# A minibinder at the surface of a protein tyrosine phosphatase

The target is a protein tyrosine phosphatase from an unclassified Candidatus Cloacimonas, possibly one domain of a longer protein.

Target sequence: MSRILFVCTANICRSPMAEYYFKKLVEENGLNFDVKSAGFLESNQPISENSRLVLLENGIDASAHVSTKINEEVIYGSWLILTMTESHKLGILDKYQNAKLKTFTLSEFSGLKKDIGDPYGMGLKEYRKTYELIKQRCDLIFDKLTK

The site combines the target's hydrophobic Phe33, Trp79, Leu101, Phe104, Phe109 and Leu145 with polar neighbors, including Asn98, Glu108 and several lysines. A 71-residue minibinder meets it mainly through helix 1, the loop that follows, and helix 3.

Starting binder: SAELIERLEAEVRDLIMKPPGPGIQGDYEALRRRVEEALKTGSPEEQAILRQMLASLEQMNEFRQRVHENQ

Predicted starting complex, target first:
């Protein structure tokens, strides 16, 4: 079992950026483990246009992304769960107490402190800033997991 | 006891967050043994938690082995 799960509220803004960036890191390094993302809201929603554009600016095509609502399969089928905020972490643990051992915030796991703020309803510039914060943490996490 | 369970849980989380390095395999093996030993005398509720700890440790070890094999 090698799945890493990234989590945010709707799975259309923040966690797809993490998923697709981390997939790029995995592919570029010839590794073989699974990367997914999920959220607390409805499944089958497309990635936000601003997240898609920011990823595309960085050479990453996420146009096929559809949101996944958190469920038992994605939670218990993942060995490591990384949330954008402390609130997301607590929300998972409220329903899935058995995930406590493997659920951390993205910042916590990367040795940084600041939660990843929600860019929803803001312009492309804020989405780019959000992407850079996510990328920074993903780079640190990837290095930690692969050293 | 509840204190032992909490202590073991914290150690498992710390090991999962710990970067690879000298002694990590020994730390994994020592912690796994302590959890297995606690299983022998735990209540049914404690045993359920301890089995989840073993599952998380096994998944972490498997992941680290896969990364090592691909380098």

All structures here are computed, and every verdict on binding rests on a predicted interface, not a measurement. Each design makes swaps in the current lead, initially the starting binder, and is compared with that lead.

## The contact helices and the loop after helix 1

Design 1 changes Ile16 to Met in helix 1 and Val67 to Ile in helix 3, and is a poorer predicted binder. Met16 keeps the target's Trp79 and Phe104 but trades Phe109 for Leu80 and Lys102. Ile67 adds the target's Phe33 to its contact with Thr146. Longer side chains reach more residues without necessarily fitting better, and both swaps are dropped.

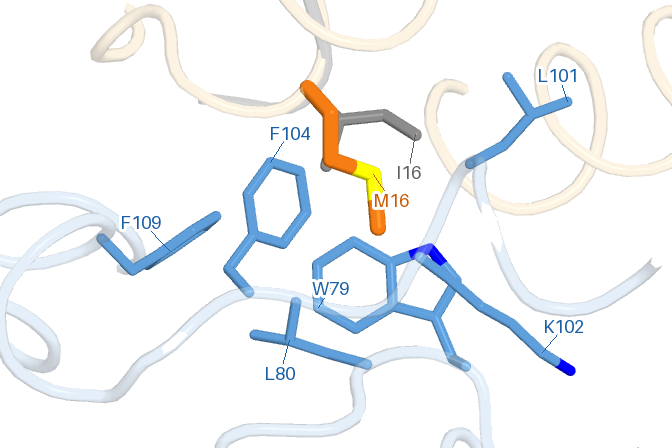
Ile16 to Met near the target's Trp79, Phe104 and Phe109, with the old side chain gray, the new one orange and target residues blue. Dashes in these pictures mark polar contacts in a single prediction; a bond that most other predictions lack is treated as absent in the text.

Design 2 pairs Pro20 to Tyr in the loop with Gln59 to Met in helix 3, which is expected to hurt. Tyr20 leaves the target's Lys147 for Leu145 and forms a backbone hydrogen bond with Lys144, while Met59 stays against Trp79. Binder Arg13 loses its bond to the target's Thr103, and binder Ile16 loses Phe109, so helix 1 may sit less well. The lead is unchanged.

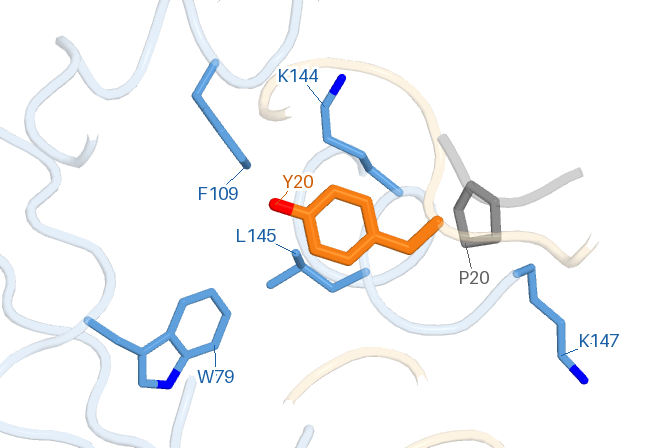
Pro20 to Tyr beside the target's Lys144, Leu145 and Lys147.

## Helix 3 around Trp79 and helix 1 around Leu101

In design 3, Val12 to Ile with Phe63 to Arg is computed to be strongly unfavorable. No reliable pose emerges, so only the old contacts can guide us. Val12 rests on the target's Leu101, and Phe63 lies among Phe33, Trp79 and Leu145. Placing a charge in that oily patch is a plausible cause, though Ile12 could contribute. Neither swap is kept.

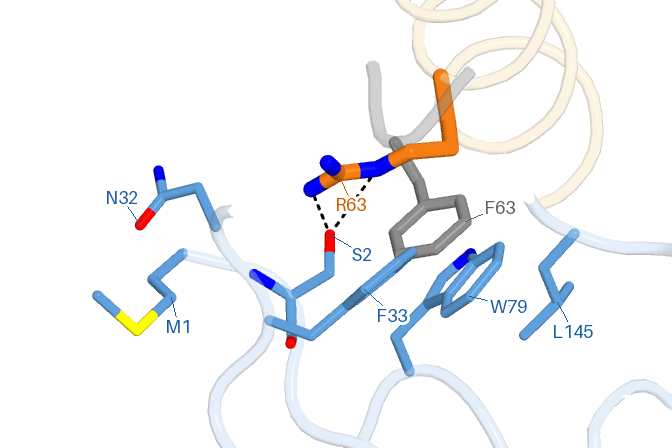
Phe63 to Arg among the target's Phe33, Trp79 and Leu145.

Phe63 to Thr and Asn70 to Asp, both in helix 3, make design 4 a poorer predicted binder. Its placement is also uncertain. Threonine is probably too small to fill the ring's space, and aspartate adds a charge where Asn70 touches the target's Leu31. The lead stands.

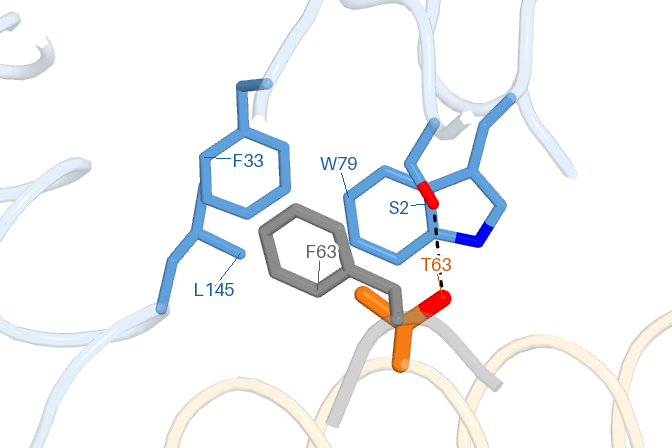
Phe63 to Thr facing the target's Phe33, Trp79 and Leu145.

Design 5 combines Glu9 to Lys in helix 1 with Arg66 to Lys in helix 3. The pair is expected to hurt and is discarded, with no dependable pose to inspect. In the lead, Glu9 lies against the target's Leu101, and Arg66 only grazes Met1, Ser2 and Asn32. Since Leu101 is flanked by lysines, the charge reversal at binder position 9 may introduce repulsion.

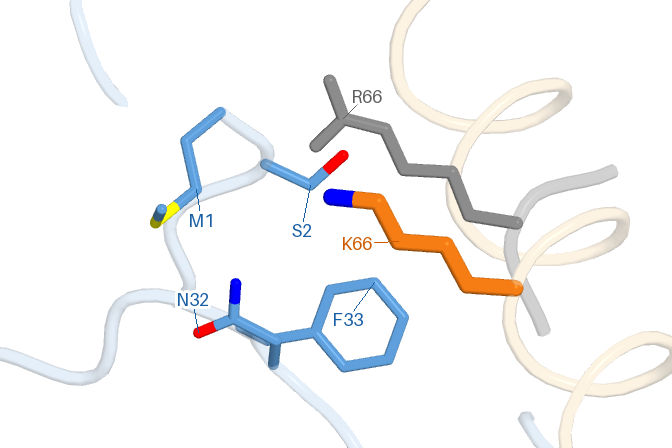
Arg66 to Lys near the target's Met1, Ser2 and Asn32.

Design 6, with Met17 to Ile and Glu62 to Lys, is a much poorer predicted binder and is set aside. The model cannot place it confidently. Met17, in helix 1, lies across the target's Phe104 and Phe109 and bonds through its backbone to Lys144, an arrangement that branched isoleucine may distort. Glu62, in helix 3, only brushes the target's Met1, but its charge could still matter.

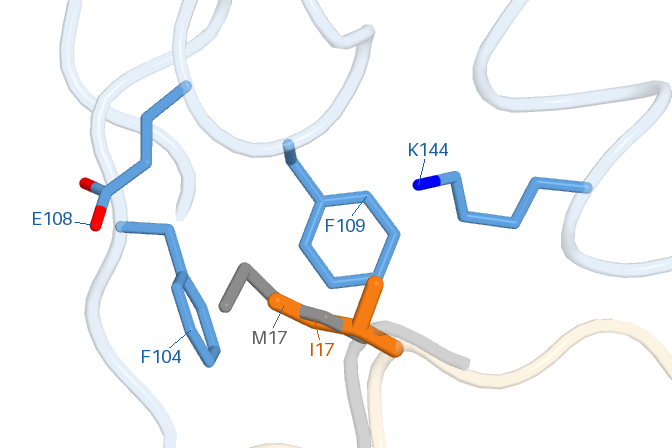
Met17 to Ile beside the target's Phe104, Phe109 and Lys144.

Together, Glu62 to Met and Phe63 to Tyr are computed to be strongly unfavorable in design 7. Again there is no trustworthy pose. Tyrosine keeps the ring but adds a hydroxyl, which may lack room or a partner among the target's Phe33, Trp79 and Leu145. Losing the binder's Glu62, as in design 6, is another possible cause. The starting binder remains the lead.

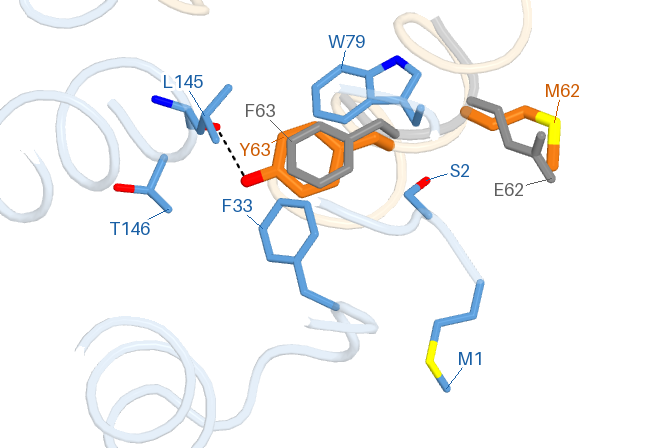
Phe63 to Tyr and Glu62 to Met near the target's Met1, Phe33, Trp79 and Leu145.

## The target's C-terminal end and the loop at Asn32

Design 8 changes Pro20 to Leu and Asn70 to Gln, and is a much better predicted binder. Leu20 leaves the target's Lys147, packs against Trp79 and Leu145, and bonds backbone to backbone with Lys144. Unlike proline, leucine has a backbone NH to donate, but Tyr20 also bonds to Lys144, so that alone does not guarantee a gain.

Gln70, one carbon longer than asparagine, keeps the target's Leu31 and reaches a hydrogen bond with the Asn32 backbone. Binder Val67 also gains the target's Phe33. The swaps share the credit, and this design becomes the current lead.

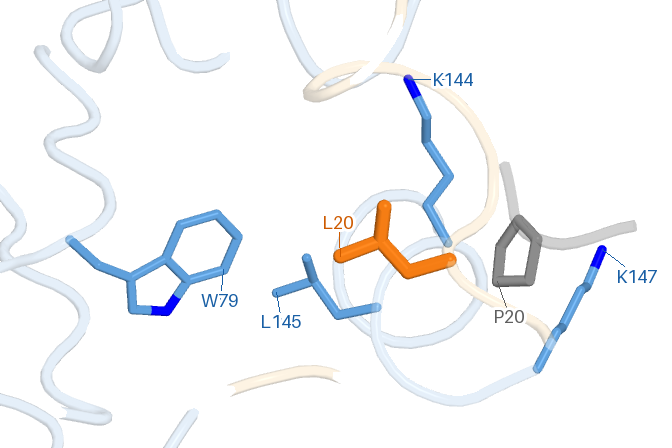
Pro20 to Leu among the target's Trp79, Lys144, Leu145 and Lys147.

Met17 to Lys with Leu20 to Val, in design 9, is expected to help. Lys17 preserves methionine's contacts with the target's Phe104, Phe109 and Lys144, probably because its long hydrocarbon stem can pack in much the same way. Val20 keeps the Lys144 backbone bond and gives up Trp79 to lie along the target's Leu145, Thr146 and Lys147. Both swaps carry forward.

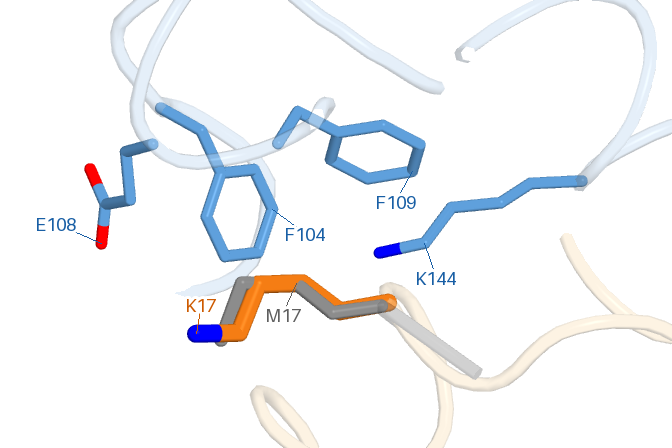
Met17 to Lys beside the target's Phe104, Glu108 and Phe109.

Design 10 takes Gln52 to Asn and Val67 to Arg, both in helix 3, and is computed to be strongly unfavorable. Gln52 hydrogen-bonds to the target's Asn98, and Asn52 bonds to that residue's backbone. Arg67 keeps the target's Thr146 but loses Phe33, while binder Ile16 loses Phe109. Replacing a compact hydrophobe with a long charged chain looks the likelier problem. Design 9 stays in the lead.

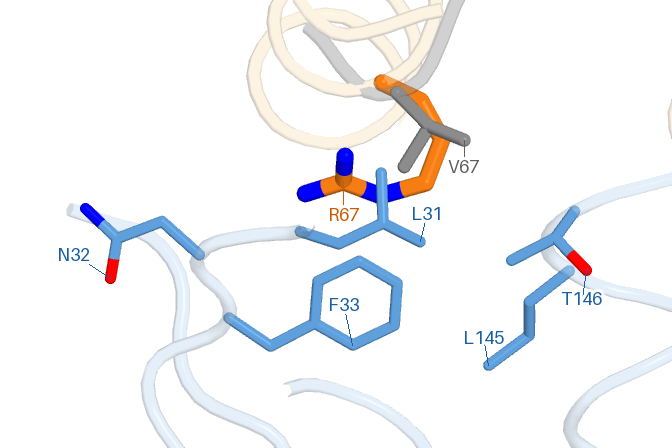
Val67 to Arg near the target's Phe33, Leu145 and Thr146.

## Helix 1 along Leu101, Phe104 and Glu108

Val12 to Met and Lys17 to Pro make design 11 a much poorer predicted binder. It has no credible pose and is dropped. Proline tends to disrupt helices and cannot reproduce lysine's reach across the target's Phe104 and Phe109. Methionine may also be too bulky where Val12 meets the target's Leu101.

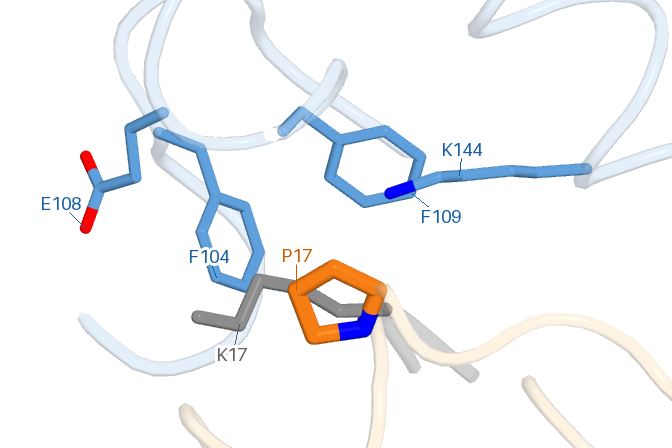
Lys17 to Pro beside the target's Phe104, Phe109 and Lys144.

In design 12, Arg13 to Asn with Lys17 to Arg is expected to hurt badly. In the lead, Arg13 packs on the target's Leu101 and Phe104, hydrogen-bonds to the backbones of Lys100 and Thr103, and forms a salt bridge with Glu108. Short, neutral asparagine cannot span that network. The binder shifts, both new residues end up at the target's Gly111, and binder Val12, Ile16 and Pro19 lose contacts. The swaps are discarded.

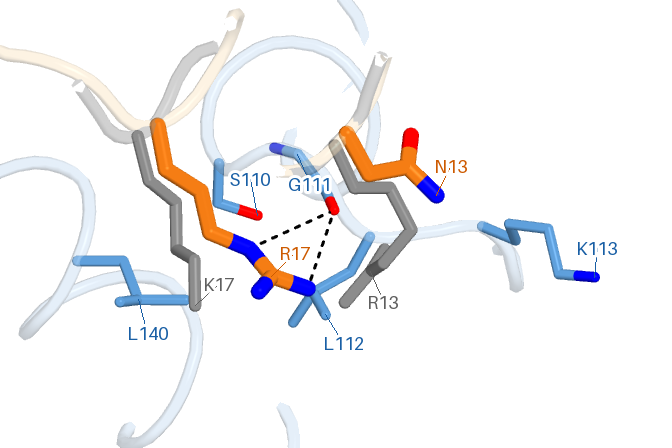
Arg13 to Asn and Lys17 to Arg near the target's Ser110, Gly111 and Leu112, with the old binder laid onto the new pose.

## Helix 3 from Asn32 to Asn98

Design 13 makes Met60 to Leu and Gln70 to Ser, a combination computed to be strongly unfavorable. Leu60 still packs against the target's Trp79. Ser70, however, only skims Gly30 and Leu31 and loses the bond to Asn32. This suggests that reach matters at binder position 70, although the branched leucine may also fit less well. The lead holds.

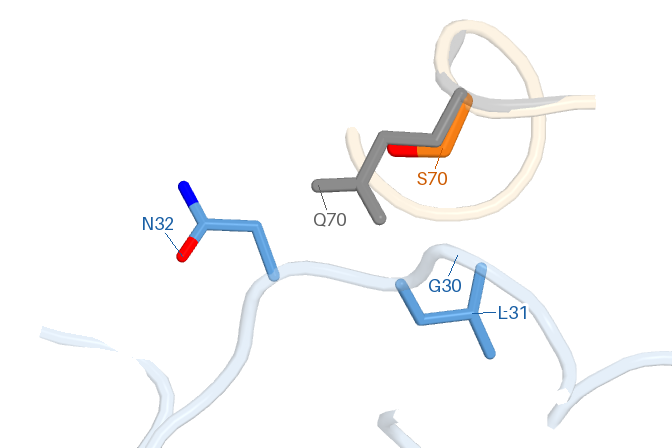
Gln70 to Ser beside the target's Gly30, Leu31 and Asn32.

With Gln52 to Asn and Met53 to Ala, design 14 is a better predicted binder and becomes the current lead. Asn52 again bonds to the target's Asn98 backbone, while Ala53 largely gives up methionine's packing on Leu101. Binder Gln59 gains hydrogen bonds to the target's Tyr76 backbone and Lys102, even as binder Ile16 loses Phe109 and Ser56 loses Leu101. Smaller side chains may let helix 3 settle differently. Asn52's presence here also strengthens the case against Arg67 in design 10.

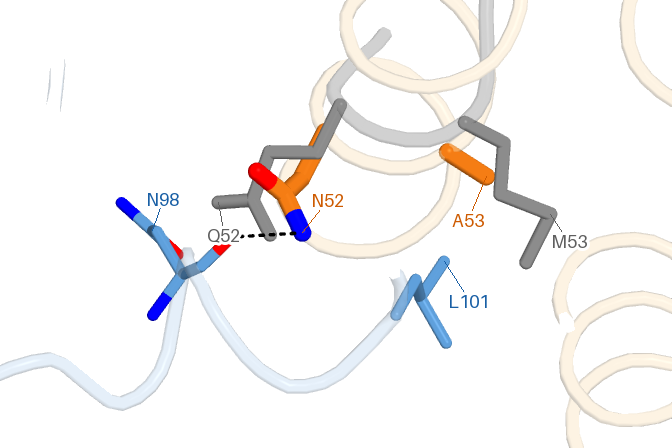
Gln52 to Asn and Met53 to Ala near the target's Asn98 and Leu101.

## The Phe104 face and the rim at Leu101

Design 15 reverts Lys17 to Met and Val20 to Leu, and is computed to be about neutral, leaving the lead in place. Met17 adds the target's Glu108 to lysine's contacts, and Leu20 trades Thr146 and Lys147 for Trp79. Binder Arg13 and Gln59 lose their bonds to the target's Lys100 and Tyr76, respectively. The opposite swaps are favorable in design 9, so their advantage may depend on the surrounding sequence.

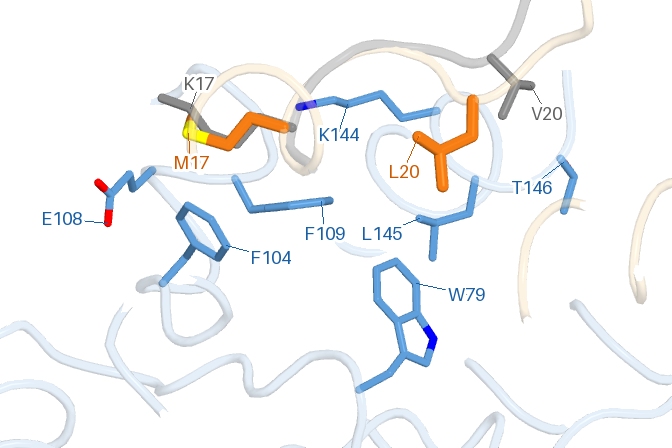
Lys17 to Met and Val20 to Leu near the target's Trp79, Phe104, Phe109 and Leu145.

Arg13 to Lys together with Phe63 to Arg gives design 16, a much poorer predicted binder that is not retained. No pose is reliable. The swaps disturb both the polar network around the target's Glu108 and the hydrophobic patch, where binder Phe63 by now also touches the target's Ser2 and Ile4.

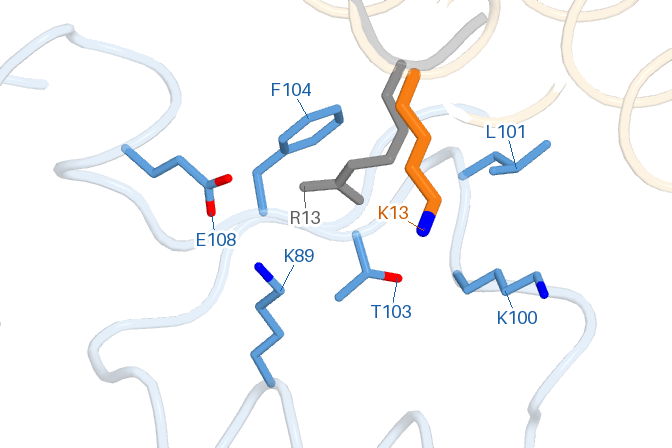
Arg13 to Lys near the target's Lys100, Thr103 and Glu108, with the variant laid onto the earlier design's pose.

Design 17 couples Arg13 to Lys with Asn52 to Tyr and is expected to hurt, so the lead stays. Lys13 still packs on the target's Leu101 and Phe104 but loses the backbone bonds and salt bridge. Charge alone apparently cannot replace arginine's broad, hydrogen-bonding guanidinium group. Tyr52 touches the target's Asn98 without bonding to it. A pose survives with Lys13 here, which points toward Arg63 in design 16.

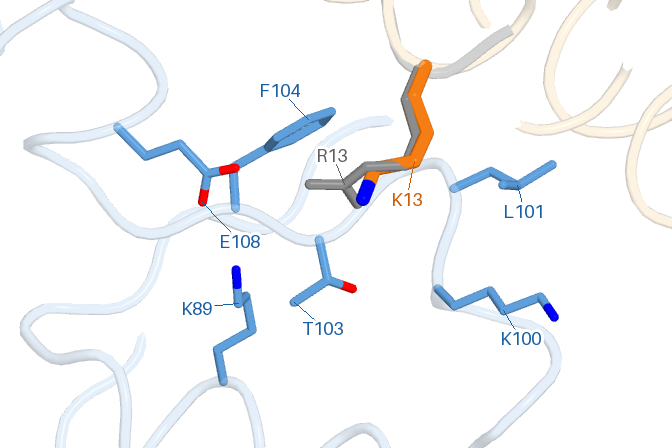
Arg13 to Lys among the target's Leu101, Thr103, Phe104 and Glu108.

Predicted binding is essentially unchanged in design 18, which combines Lys17 to Met with Tyr28 to Phe. Met17 reproduces lysine's contacts with the target's Phe104, Phe109 and Lys144, though binder Arg13 loses its bond to Lys100. Position 28, in helix 2, makes no lasting target contact with either ring. Position 17 thus seems to need shape more than charge. Neither swap is adopted.

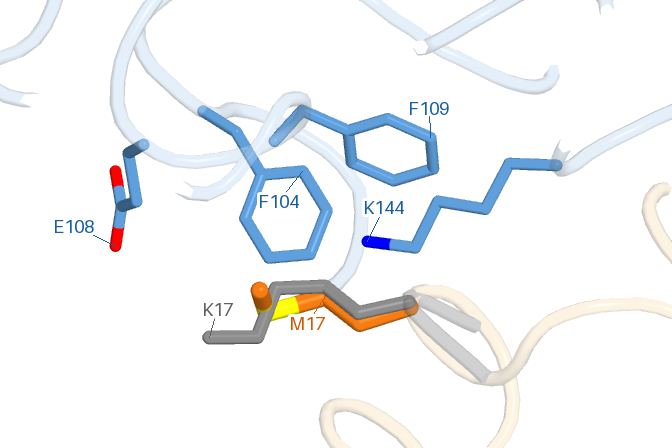
Lys17 to Met beside the target's Phe104, Phe109 and Lys144.

Design 19 changes Gly42 to Ala in a loop and Ser56 to Val in helix 3, and is computed to make little difference. Position 42 has no steady contact either way. Val56 packs on the target's Leu101, which serine only grazes, and binder Ile16 regains Phe109. Binder Gln59 loses its bonds to the target's Tyr76 and Lys102, perhaps canceling the added packing. The lead is unchanged.

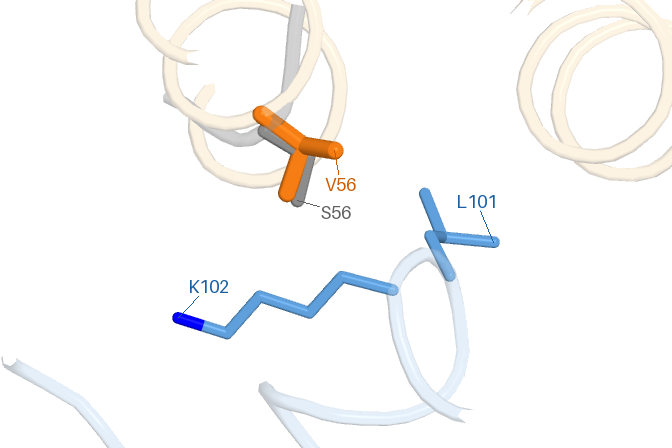
Ser56 to Val near the target's Leu101 and Lys102.

## The interface as a whole

Design 14 is the best overall, a much better predicted binder than the start, with a confidently modelled interface. It carries Met17 to Lys, Pro20 to Val, Gln52 to Asn, Met53 to Ala and Asn70 to Gln.

Final binder: SAELIERLEAEVRDLIKKPVGPGIQGDYEALRRRVEEALKTGSPEEQAILRNALASLEQMNEFRQRVHEQQ

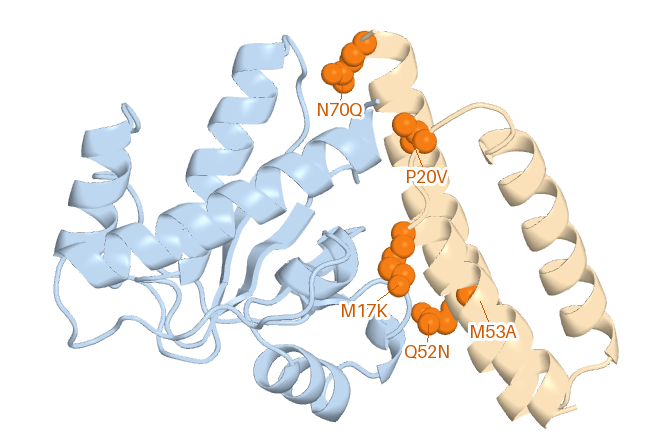
The final complex, with the target pale blue, the binder pale orange and the side chains that differ from the start shown as orange spheres.

Because the swaps come in pairs, each preference is an inference. On helix 1, the predictions favor Arg13 for the target's Glu108 and nearby backbone, and Glu9, which ends up salt-bridged to the target's Lys100. They favor compact hydrophobes at binder positions 12 and 16, and unbranched lysine or methionine at 17 over the target's Phe104 and Phe109. In the loop, valine or leucine at 20 suits the target's Leu145 and allows the Lys144 backbone bond.

On helix 3, they favor Phe63 in the hydrophobic patch, with Met60 on the target's Trp79 and Val67 on Phe33. Around that core they favor amide side chains that can hydrogen-bond: Asn52, alongside a small Ala53, to the target's Asn98, Gln59 to Tyr76 and Lys102, and Gln70 to Asn32. Binder Glu62 and Arg66, which finally bond to the target's Met1 and Ser2, look worth keeping.

The predictions argue against replacing the binder's Arg13 or Phe63, even with close relatives, and against lysine at 9, proline or isoleucine at 17, arginine at 67 and a short side chain at 70.